Substitutions in a nanobody against a Colletotrichum ABM domain-containing protein

Target, the ABM domain-containing protein (possibly one domain of it): MATVFQVTVHVHPRDVSRFLEASEPTIEKMKRESELMYFEMYQMHDSPGTIIWIEKWSEPVDWILKHQMTKDYYNDYFDATEPFYIKPRELKILSPLGPRYAYQKS

Starting nanobody, numbered sequentially along the chain like the target: QVQLQESGGGLVQPGGSLRLSCSASGSNFPGYDRGWYRQALGKQRELVANINSNGKAKYIDSVKGRFTISRDNAKNMVYLQMNSLKPEDTAVYFCNAGLRFFSSLSDGDDYWGQGTQVTVSS

In silico complex, binder last:
């Protein structure tokens, strides 16, 4: 029932720091949501302007559409970050395969 | 089940005005972006105006200053006031509701109305 989003954005390499700063207010609000189980952002090794992150939510996609993705702070995020995009943003919806295929050192 | 329904289309002379309405049933969309698109005969559907959940509106250049999008979240309504209409505005107009977060998916989460015809002719 958990849902995972993999998001990819493409910015000019010189704008990575500014993109991350623009993202921070929304990331902090998301971290306060009790349904967010995991969040981490990555920089692609051989493409410094390509930023990928994982969001894991404890709820199914239908719940997220109804309750989470309607939060006003996403408008602030997109208004602040879209000026940096050099290619369209990419989104993939994934399902966890269960505890046998997961590990996180506490 | 969520449904969007447009109304207010019709035949109007150049320079005239129309007000399109979009009602929604089955769900409340205060957090959604709402929009109007149009499709002229033989052309691809194009964005006309969008209004986000915070009430910020955007317009394509060809309608700027003539068209006004607005929303009434309490009534779950979206409006398009169309002034100074030109023959080039002739099209089927569709209302839309979607989440910005899912805009990069092909066609999964947006809701569309059936369309209302606007015809501007002398």
């Amino acid at each position: 029932m958990a849902t995972v989003f993999q998001v990819t954005v493409h910015v000019h390499p010189r704008d990575v720091s500014r993109f991350l700063e623009a993202s921070e207010p929304t990331i902090e609000k998301m971290k306060r949501e009790s349904e967010l189980m995991y969040f981490e952002m990555y920089q692609m090794h051989d493409s410094p302007g390509t930023i990928i992150w994982i969001e894991k939510w404890s709820e199914p996609v239908d719940w997220i559409l109804k309750h989470q993705m309607t939060k006003d702070y996403y408008n602030d995020y997109f208004d602040a970050t879209e000026p940096f995009y050099i290619k369209p943003r990419e989104l993939k919806i994934l399902s966890p395969l269960g505890p046998r295929y997961a590990y996180q050192k506490s | 089940q969520v449904q969007l329904q447009e109304s207010g289309g019709g035949l109007v002379q150049p320079g005239g005005s129309l007000r399109l309405s979009c009602s929604a049933s089955g769900s409340n969309f205060p957090g959604y972006d709402r929009g109007w698109y149009r499709q002229a005969l033989g052309k691809q559907r194009e964005l006309v105006a969008n209004i986000n959940s915070n009430g910020k509106a955007k317009y394509i250049d060809s309608v700027k200053g003539r068209f006004t999008i607005s929303r009434d979240n309490a009534k779950n309504m979206v409006y398009l006031q169309m002034n100074s209409l030109k023959p080039e505005d002739t099209a089927v107009y569709f209302c839309n509701a979607g989440l910005r977060f899912f805009s990069s998916l092909s066609d999964g989460d947006d809701y569309w109305g059936q369309g209302t015809q606007v015809t501007v002719s002398s």

All structures and effects described here came from computation rather than experiment.

1. The first candidate was Asn54→His + Phe102→Val + Asp109→Leu. In the binder, CDR2's Asn54 grazed target Asp72, Asn75 and Asp76, CDR3's Phe102 lay against target Phe5, Leu65, Met69 and Leu91, and Asp109 had no stable partner. The starting nanobody was predicted to remain the better binder, so it stayed the parent sequence, the best design so far. No reliable pose emerged, and valine may have been too small for that hydrophobic patch.

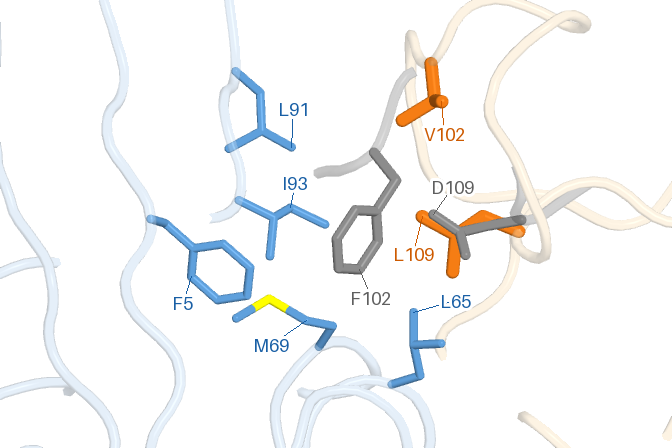
Phe102→Val and Asp109→Leu on the earlier pose near target Leu65, Met69 and Leu91, with old side chains gray, new ones orange and target residues blue. Throughout, dashed lines are the polar contacts of just the one model drawn; only those that persist from model to model count as bonds in the text.

2. Next came Asn54→Tyr + Arg100→Asn + Phe101→Leu. In CDR3, Arg100 contacted target Phe78 and formed salt bridges with Asp79 and Glu82. Phe101 touched target Phe5, Glu55, Met69, Tyr74, Phe78 and Leu91, and made a backbone hydrogen bond to Arg89. The set was predicted to be roughly neutral for binding and was dropped. The pose changed, however: Asn100 and Leu101 disengaged, while Tyr54 met target Met69, Tyr74, Phe78 and Arg89, perhaps replacing the lost ring.

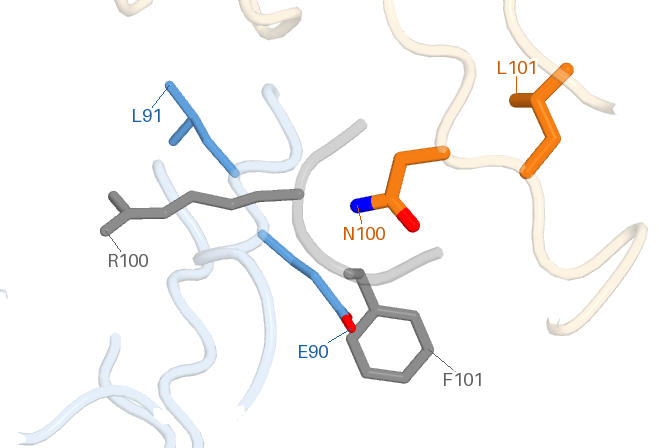
Phe101→Leu and Arg100→Asn near target Glu90 and Leu91, with the old binder laid onto the new pose.

3. Ser53→His + Asn54→Ser + Ser104→Tyr replaced the lightly engaged Asn54 and two hydrogen-bonding serines. Ser53 in CDR2 bonded to target Asn75, and Ser104 in CDR3 to the backbone of target Leu91. The computed outcome was a loss, and the candidate was discarded. Its placement was uncertain, but bulky rings could have disrupted both bonds.

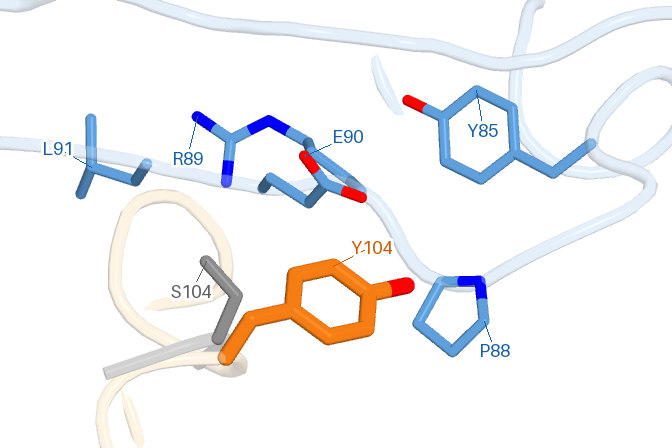
Ser104→Tyr near target Arg89, Glu90 and Leu91.

4. Ser53→Lys + Phe101→Ile + Phe102→Lys altered the serine bonded to target Asn75 and both phenylalanines covering target Met69 and Leu91. Calculations indicated that this disfavored complex formation, so the parent sequence stayed. There was no dependable pose, though a charge at 102 seemed poorly suited to such nonpolar surroundings.

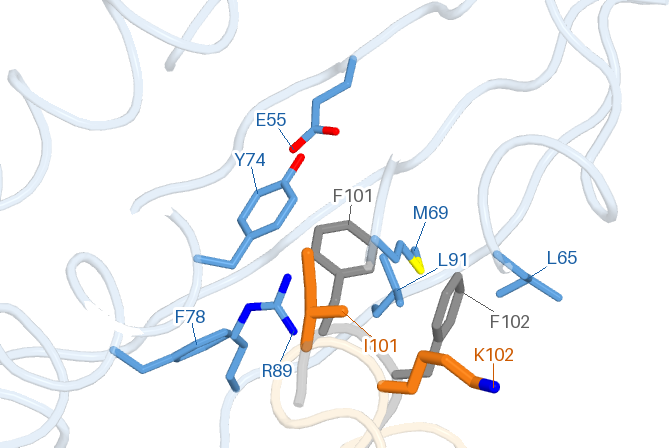
Phe101→Ile and Phe102→Lys near target Leu65, Met69, Phe78 and Leu91.

5. Asp109→Tyr changed a single CDR3 residue that had no lasting target contact. With it, the candidate was predicted to outperform the parent sequence, and took its place. Tyr109 settled against target Leu65 and Ile93, and binder Leu105 also reached Ile93. The ring probably covered hydrophobic surface that a short, charged aspartate could not use.

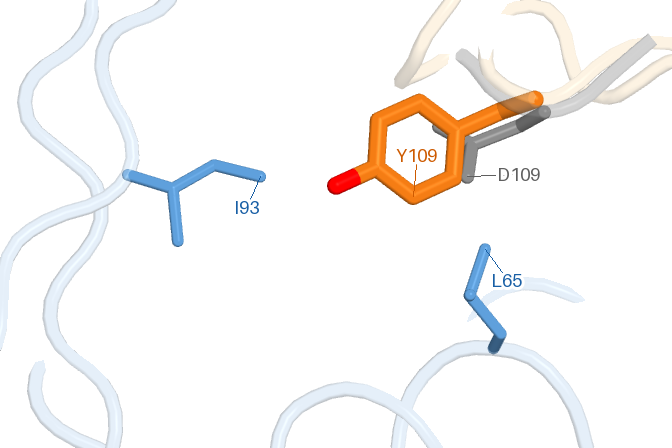
Asp109→Tyr with target Leu65 and Ile93.

6. Asn28→His + Asn54→Tyr + Arg100→Val followed. CDR1's Asn28 brushed target Lys66 and Thr70, Asn54 remained peripheral, and Arg100 now added a hydrogen bond with target Asn75 to its salt bridges. The combination was predicted to be highly detrimental to binding and was rejected. No trustworthy pose was found. Valine's inability to pair with target Asp79 and Glu82 was one plausible cause.

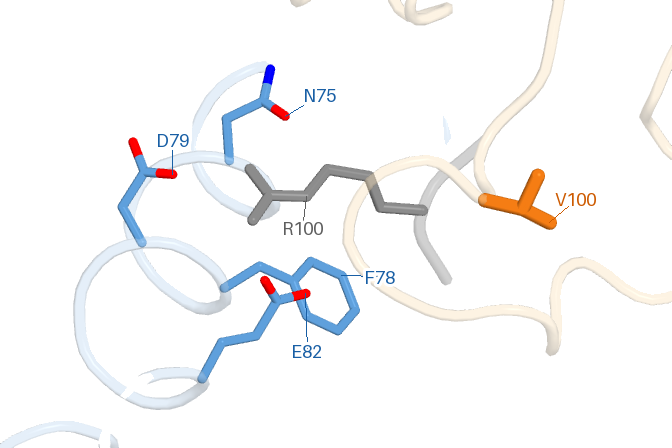
Arg100→Val on the earlier pose, with target Asn75, Phe78, Asp79 and Glu82.

7. Ser53→Pro, on its own, replaced the CDR2 serine that hydrogen-bonded to target Asn75. The predicted result was poorer engagement, and the parent sequence was retained. The complex could not be modelled with confidence. Proline has no hydroxyl and restricts the backbone, and either might have mattered in this version of the loop.

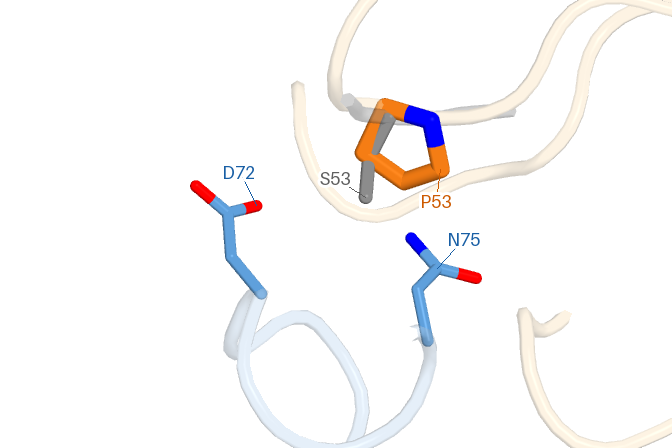
Ser53→Pro on the earlier pose, with target Asp72 and Asn75.

8. In Gly31→Ala + Asn54→Arg + Phe101→Ile, CDR1's Gly31 had only skimmed target Thr70, Asn54 sat loosely by target Asp72 and Asp76, and Phe101 held its broad, mostly hydrophobic site. Calculations indicated that the set favored complex formation, and it became the parent sequence. Arg54 formed salt bridges with target Asp72, Asp76 and Asp79 and leaned on Asn75. Ala31 contacted target Thr70 as binder Tyr32 left it. Ile101 kept target Met69, Tyr74, Phe78 and the Arg89 backbone bond, but gave up Phe5, Glu55 and Leu91. Charge complementarity at 54 was an attractive explanation, although it was not isolated.

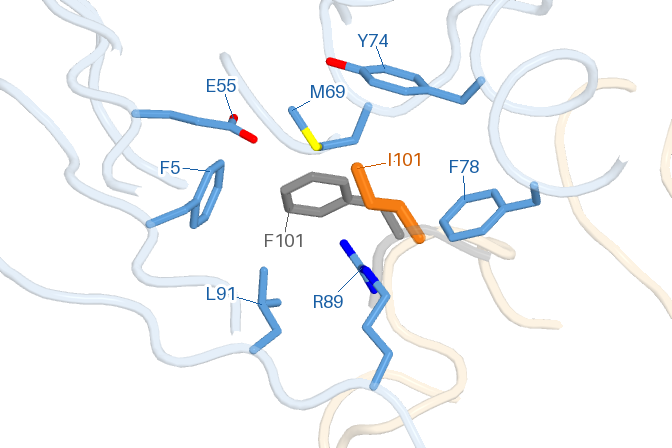
Phe101→Ile with target Phe5, Met69, Tyr74, Phe78, Arg89 and Leu91.

9. Ser27→Asp + Arg100→Gln + Ile101→Phe changed a CDR1 serine at the fringe of target Lys66, the arginine paired with target Asp79 and Glu82, and the isoleucine against target Met69, Tyr74 and Phe78. The parent sequence was predicted to be by far the better binder and was kept. The candidate had no convincing pose. Since phenylalanine had fitted at 101 before, suspicion fell more on the lost charge at 100.

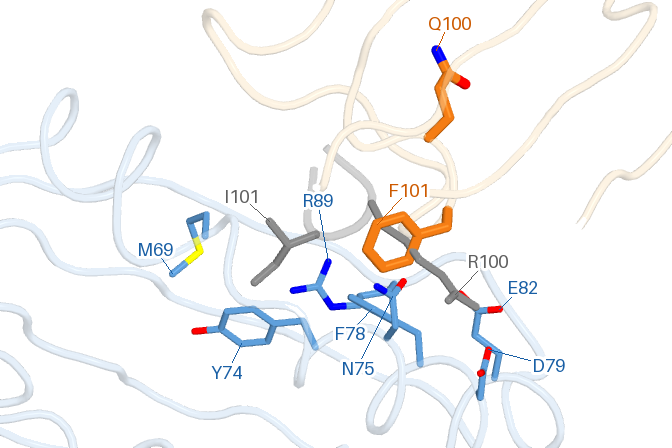
Ile101→Phe and Arg100→Gln on the earlier pose, with target Met69, Phe78, Asp79 and Glu82.

10. Ala31→Arg + Arg54→Tyr + Leu105→Ile replaced residues touching target Thr70, the target's aspartate cluster and target Leu91, respectively. These substitutions were expected to harm binding severely and went no further. The pose was unresolved. Tyrosine could not have supplied Arg54's salt bridges, and arginine may have crowded position 31.

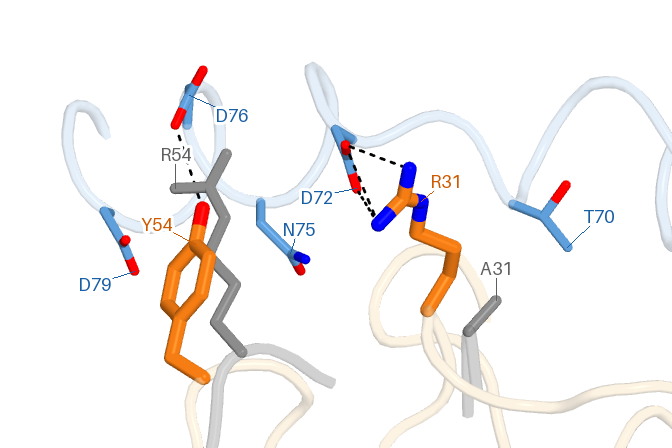
Arg54→Tyr and Ala31→Arg with target Thr70, Asp72, Asp76 and Asp79.

11. Ile101→Glu + Phe102→Ile + Leu105→His altered the hydrophobic face of CDR3. Ile101 touched target Met69, Tyr74 and Phe78, Phe102 touched Leu65, Met69, Leu91 and Ile93, and Leu105 touched Leu91. The modelled outcome was a large loss, leaving the parent sequence in place. No credible pose appeared. Burying a carboxylate at 101 was probably costly, as shrinking 102 may also have been.

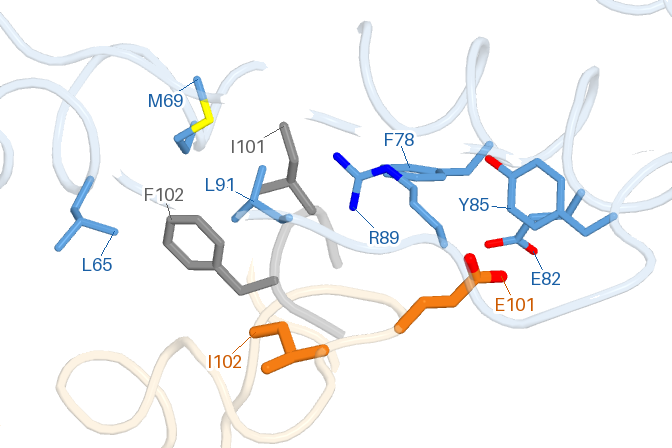
Ile101→Glu and Phe102→Ile on the earlier pose, with target Leu65, Met69, Phe78 and Leu91.

12. Of the residues changed by Asp33→Val + Lys58→Glu + Leu105→Lys, only Leu105 had a steady contact, with target Leu91; Asp33 in CDR1 and Lys58 in CDR2 had none. Calculations favored this candidate's complex, and it became the parent sequence. None of the new side chains engaged the target consistently, while binder Ile101 traded target Tyr74 for Leu91. The contacts did not explain the gain.

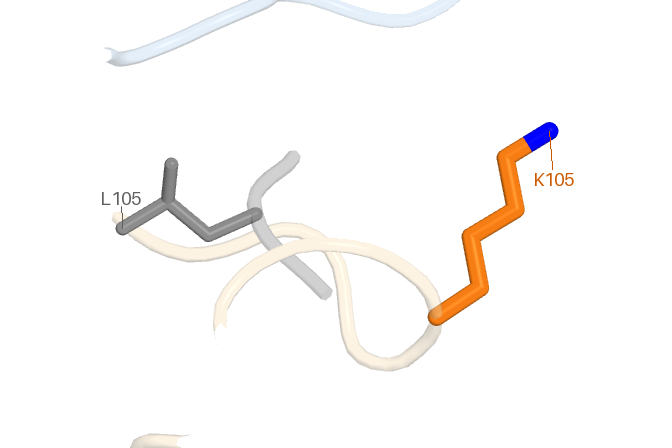
Leu105→Lys, with the old binder laid onto the new pose and no target residue close enough to draw.

13. Asn28→Asp + Arg100→Lys + Phe102→Val came next. Asn28 by now hydrogen-bonded to the backbone of target Lys66 and rested on Thr70. Arg100 held target Asn75, Phe78, Asp79 and Glu82, and Phe102 covered Leu65, Leu91 and Ile93. The parent sequence was predicted to bind much better and was retained. Asp28 disengaged, Lys100 kept only target Phe78 and Glu82, and Val102 reached only Leu65 and Met69. Binder Lys56 picked up target Asp79, and Ile101 moved from Leu91 back to Tyr74. Apparently, conserving charge at 100 and hydrophobicity at 102 was not enough, though the loss at 28 may also have contributed.

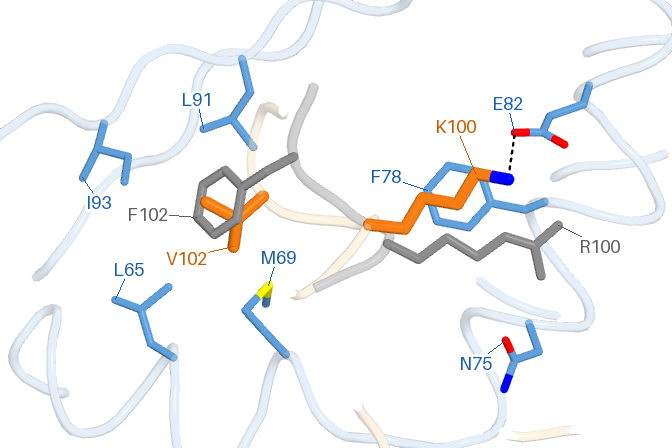
Arg100→Lys and Phe102→Val with target Leu65, Asn75, Phe78, Glu82 and Leu91.

14. Leu99→Phe enlarged a CDR3 residue nestled against target Leu65, Met69 and Thr70. This lone substitution was predicted to be strongly detrimental to binding and was not adopted. No reliable pose remained, suggesting that the space suited leucine but could not take a rigid ring.

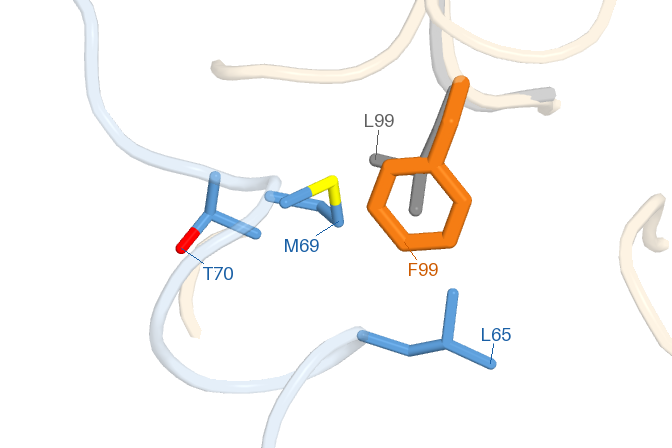
Leu99→Phe with target Leu65, Met69 and Thr70.

15. Ser53→Pro was tried again, with Ser53 still hydrogen-bonded to target Asn75. The predicted outcome this time was an improvement, and it was carried forward. Pro53 sat against Asn75, while binder Leu99 lost target Thr70. Since candidate 7, the parent sequence had acquired the substitutions of candidates 8 and 12. Perhaps the neighboring Arg54 now anchored CDR2, making the hydrogen bond dispensable and a stiffer loop useful.

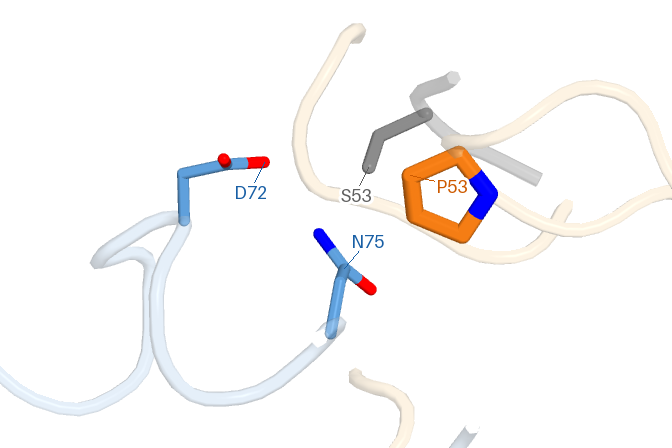
Ser53→Pro with target Asp72 and Asn75.

16. Phe29→Ile + Pro30→Asn + Gly98→Arg changed two CDR1 residues and one in CDR3, none in regular contact with the target. Calculations indicated more favorable complex formation, and this became the parent sequence. The new residues made no steady contacts either, and binder Ser103 lost a hydrogen bond to the backbone of target Arg89. An effect on loop shape was possible, but the contacts offered no explanation.

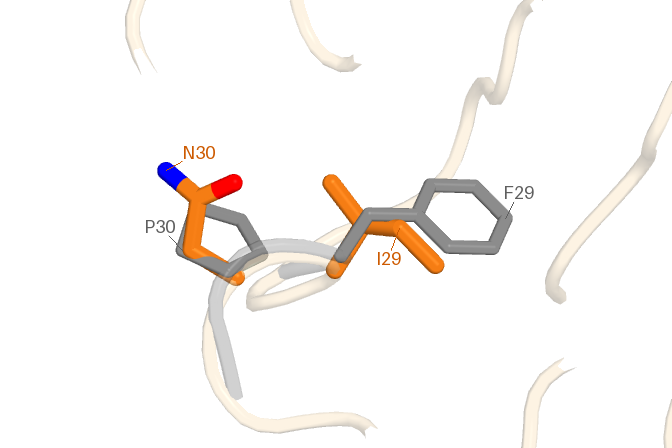
Phe29→Ile and Pro30→Asn, with no target residue close enough to draw.

17. Ser27→Gln + Pro53→Lys + Leu99→Phe replaced residues that grazed target Lys66, rested on Asn75 and contacted Leu65, respectively. The parent sequence was expected to remain much the stronger binder, so it stayed. The pose was indeterminate. Phe99 was the leading suspect, given its effect alone in candidate 14.

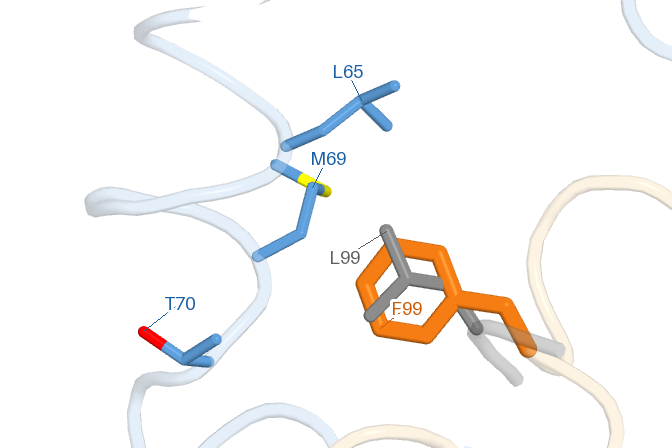
Leu99→Phe with target Leu65, Met69 and Thr70.

18. Ile101→Met changed the residue lying against target Met69, Phe78 and Leu91, with its backbone bond to Arg89. It was predicted to be about neutral for binding and was not kept. Met101 preserved the bond and exchanged target Leu91 for Tyr74, while binder Phe102 regained Met69. The site seemed to accept more than one hydrophobic shape.

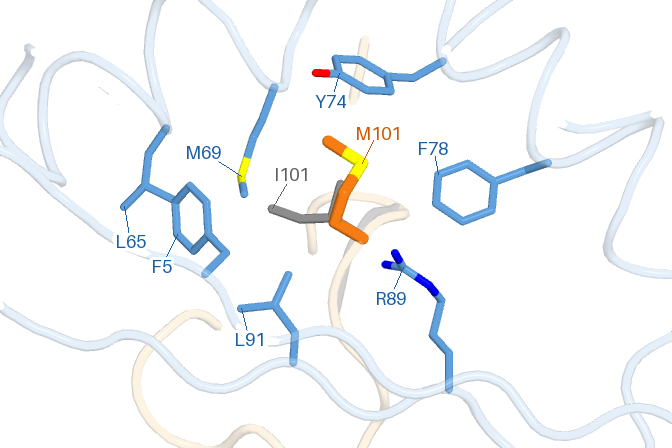
Ile101→Met with target Met69, Tyr74, Phe78, Arg89 and Leu91.

19. Ala57→Pro + Glu58→Asp + Ser106→Asp involved two CDR2 residues and one in CDR3, all without stable target partners. Computed engagement was essentially unchanged, and the parent sequence stood. Asp106 only brushed target Arg89 and Leu91, and binder Ser103 recovered its bond to the Arg89 backbone. These positions were probably too peripheral to matter much.

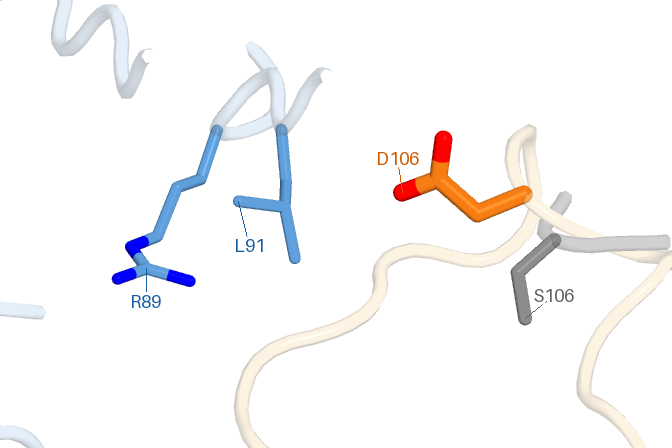
Ser106→Asp with target Arg89 and Leu91.

The best design overall was candidate 16, which accumulated the substitutions of candidates 5, 8, 12, 15 and 16. It was predicted to bind far better than the starting nanobody, with a confidently modelled interface.

Final sequence: QVQLQESGGGLVQPGGSLRLSCSASGSNINAYVRGWYRQALGKQRELVANINPRGKAEYIDSVKGRFTISRDNAKNMVYLQMNSLKPEDTAVYFCNARLRIFSSKSDGYDYWGQGTQVTVSS

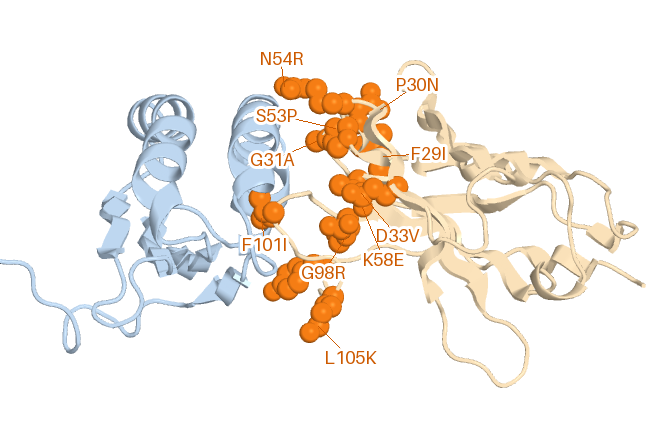
The final complex, with the target pale blue, the binder pale orange and side chains that differ from the start shown as orange spheres.

The predictions favored a binder that served two neighboring surfaces. The hydrophobic one, made of target helix residues Leu65, Met69 and Phe78 and strand residues Leu91 and Ile93, was covered by CDR3. It suited leucine at binder position 99, isoleucine or methionine at 101 with a backbone bond to target Arg89, and aromatic rings at 102 and 109. The acidic helical surface of target Asp72, Asp76, Asp79 and Glu82 suited arginines at binder positions 54 and 100. Around the edge, binder Asn28 hydrogen-bonded to target Thr70 and the Lys66 backbone, and the small Ala31 rested on Thr70. Proline at 53, against target Asn75, helped only once other substitutions were in place.

The clearest thing the predictions argued against was phenylalanine at binder position 99. They also disfavored charges at 101 or 102, a smaller side chain at 102, and replacing either arginine in this pose, although those lessons all came from combined substitutions.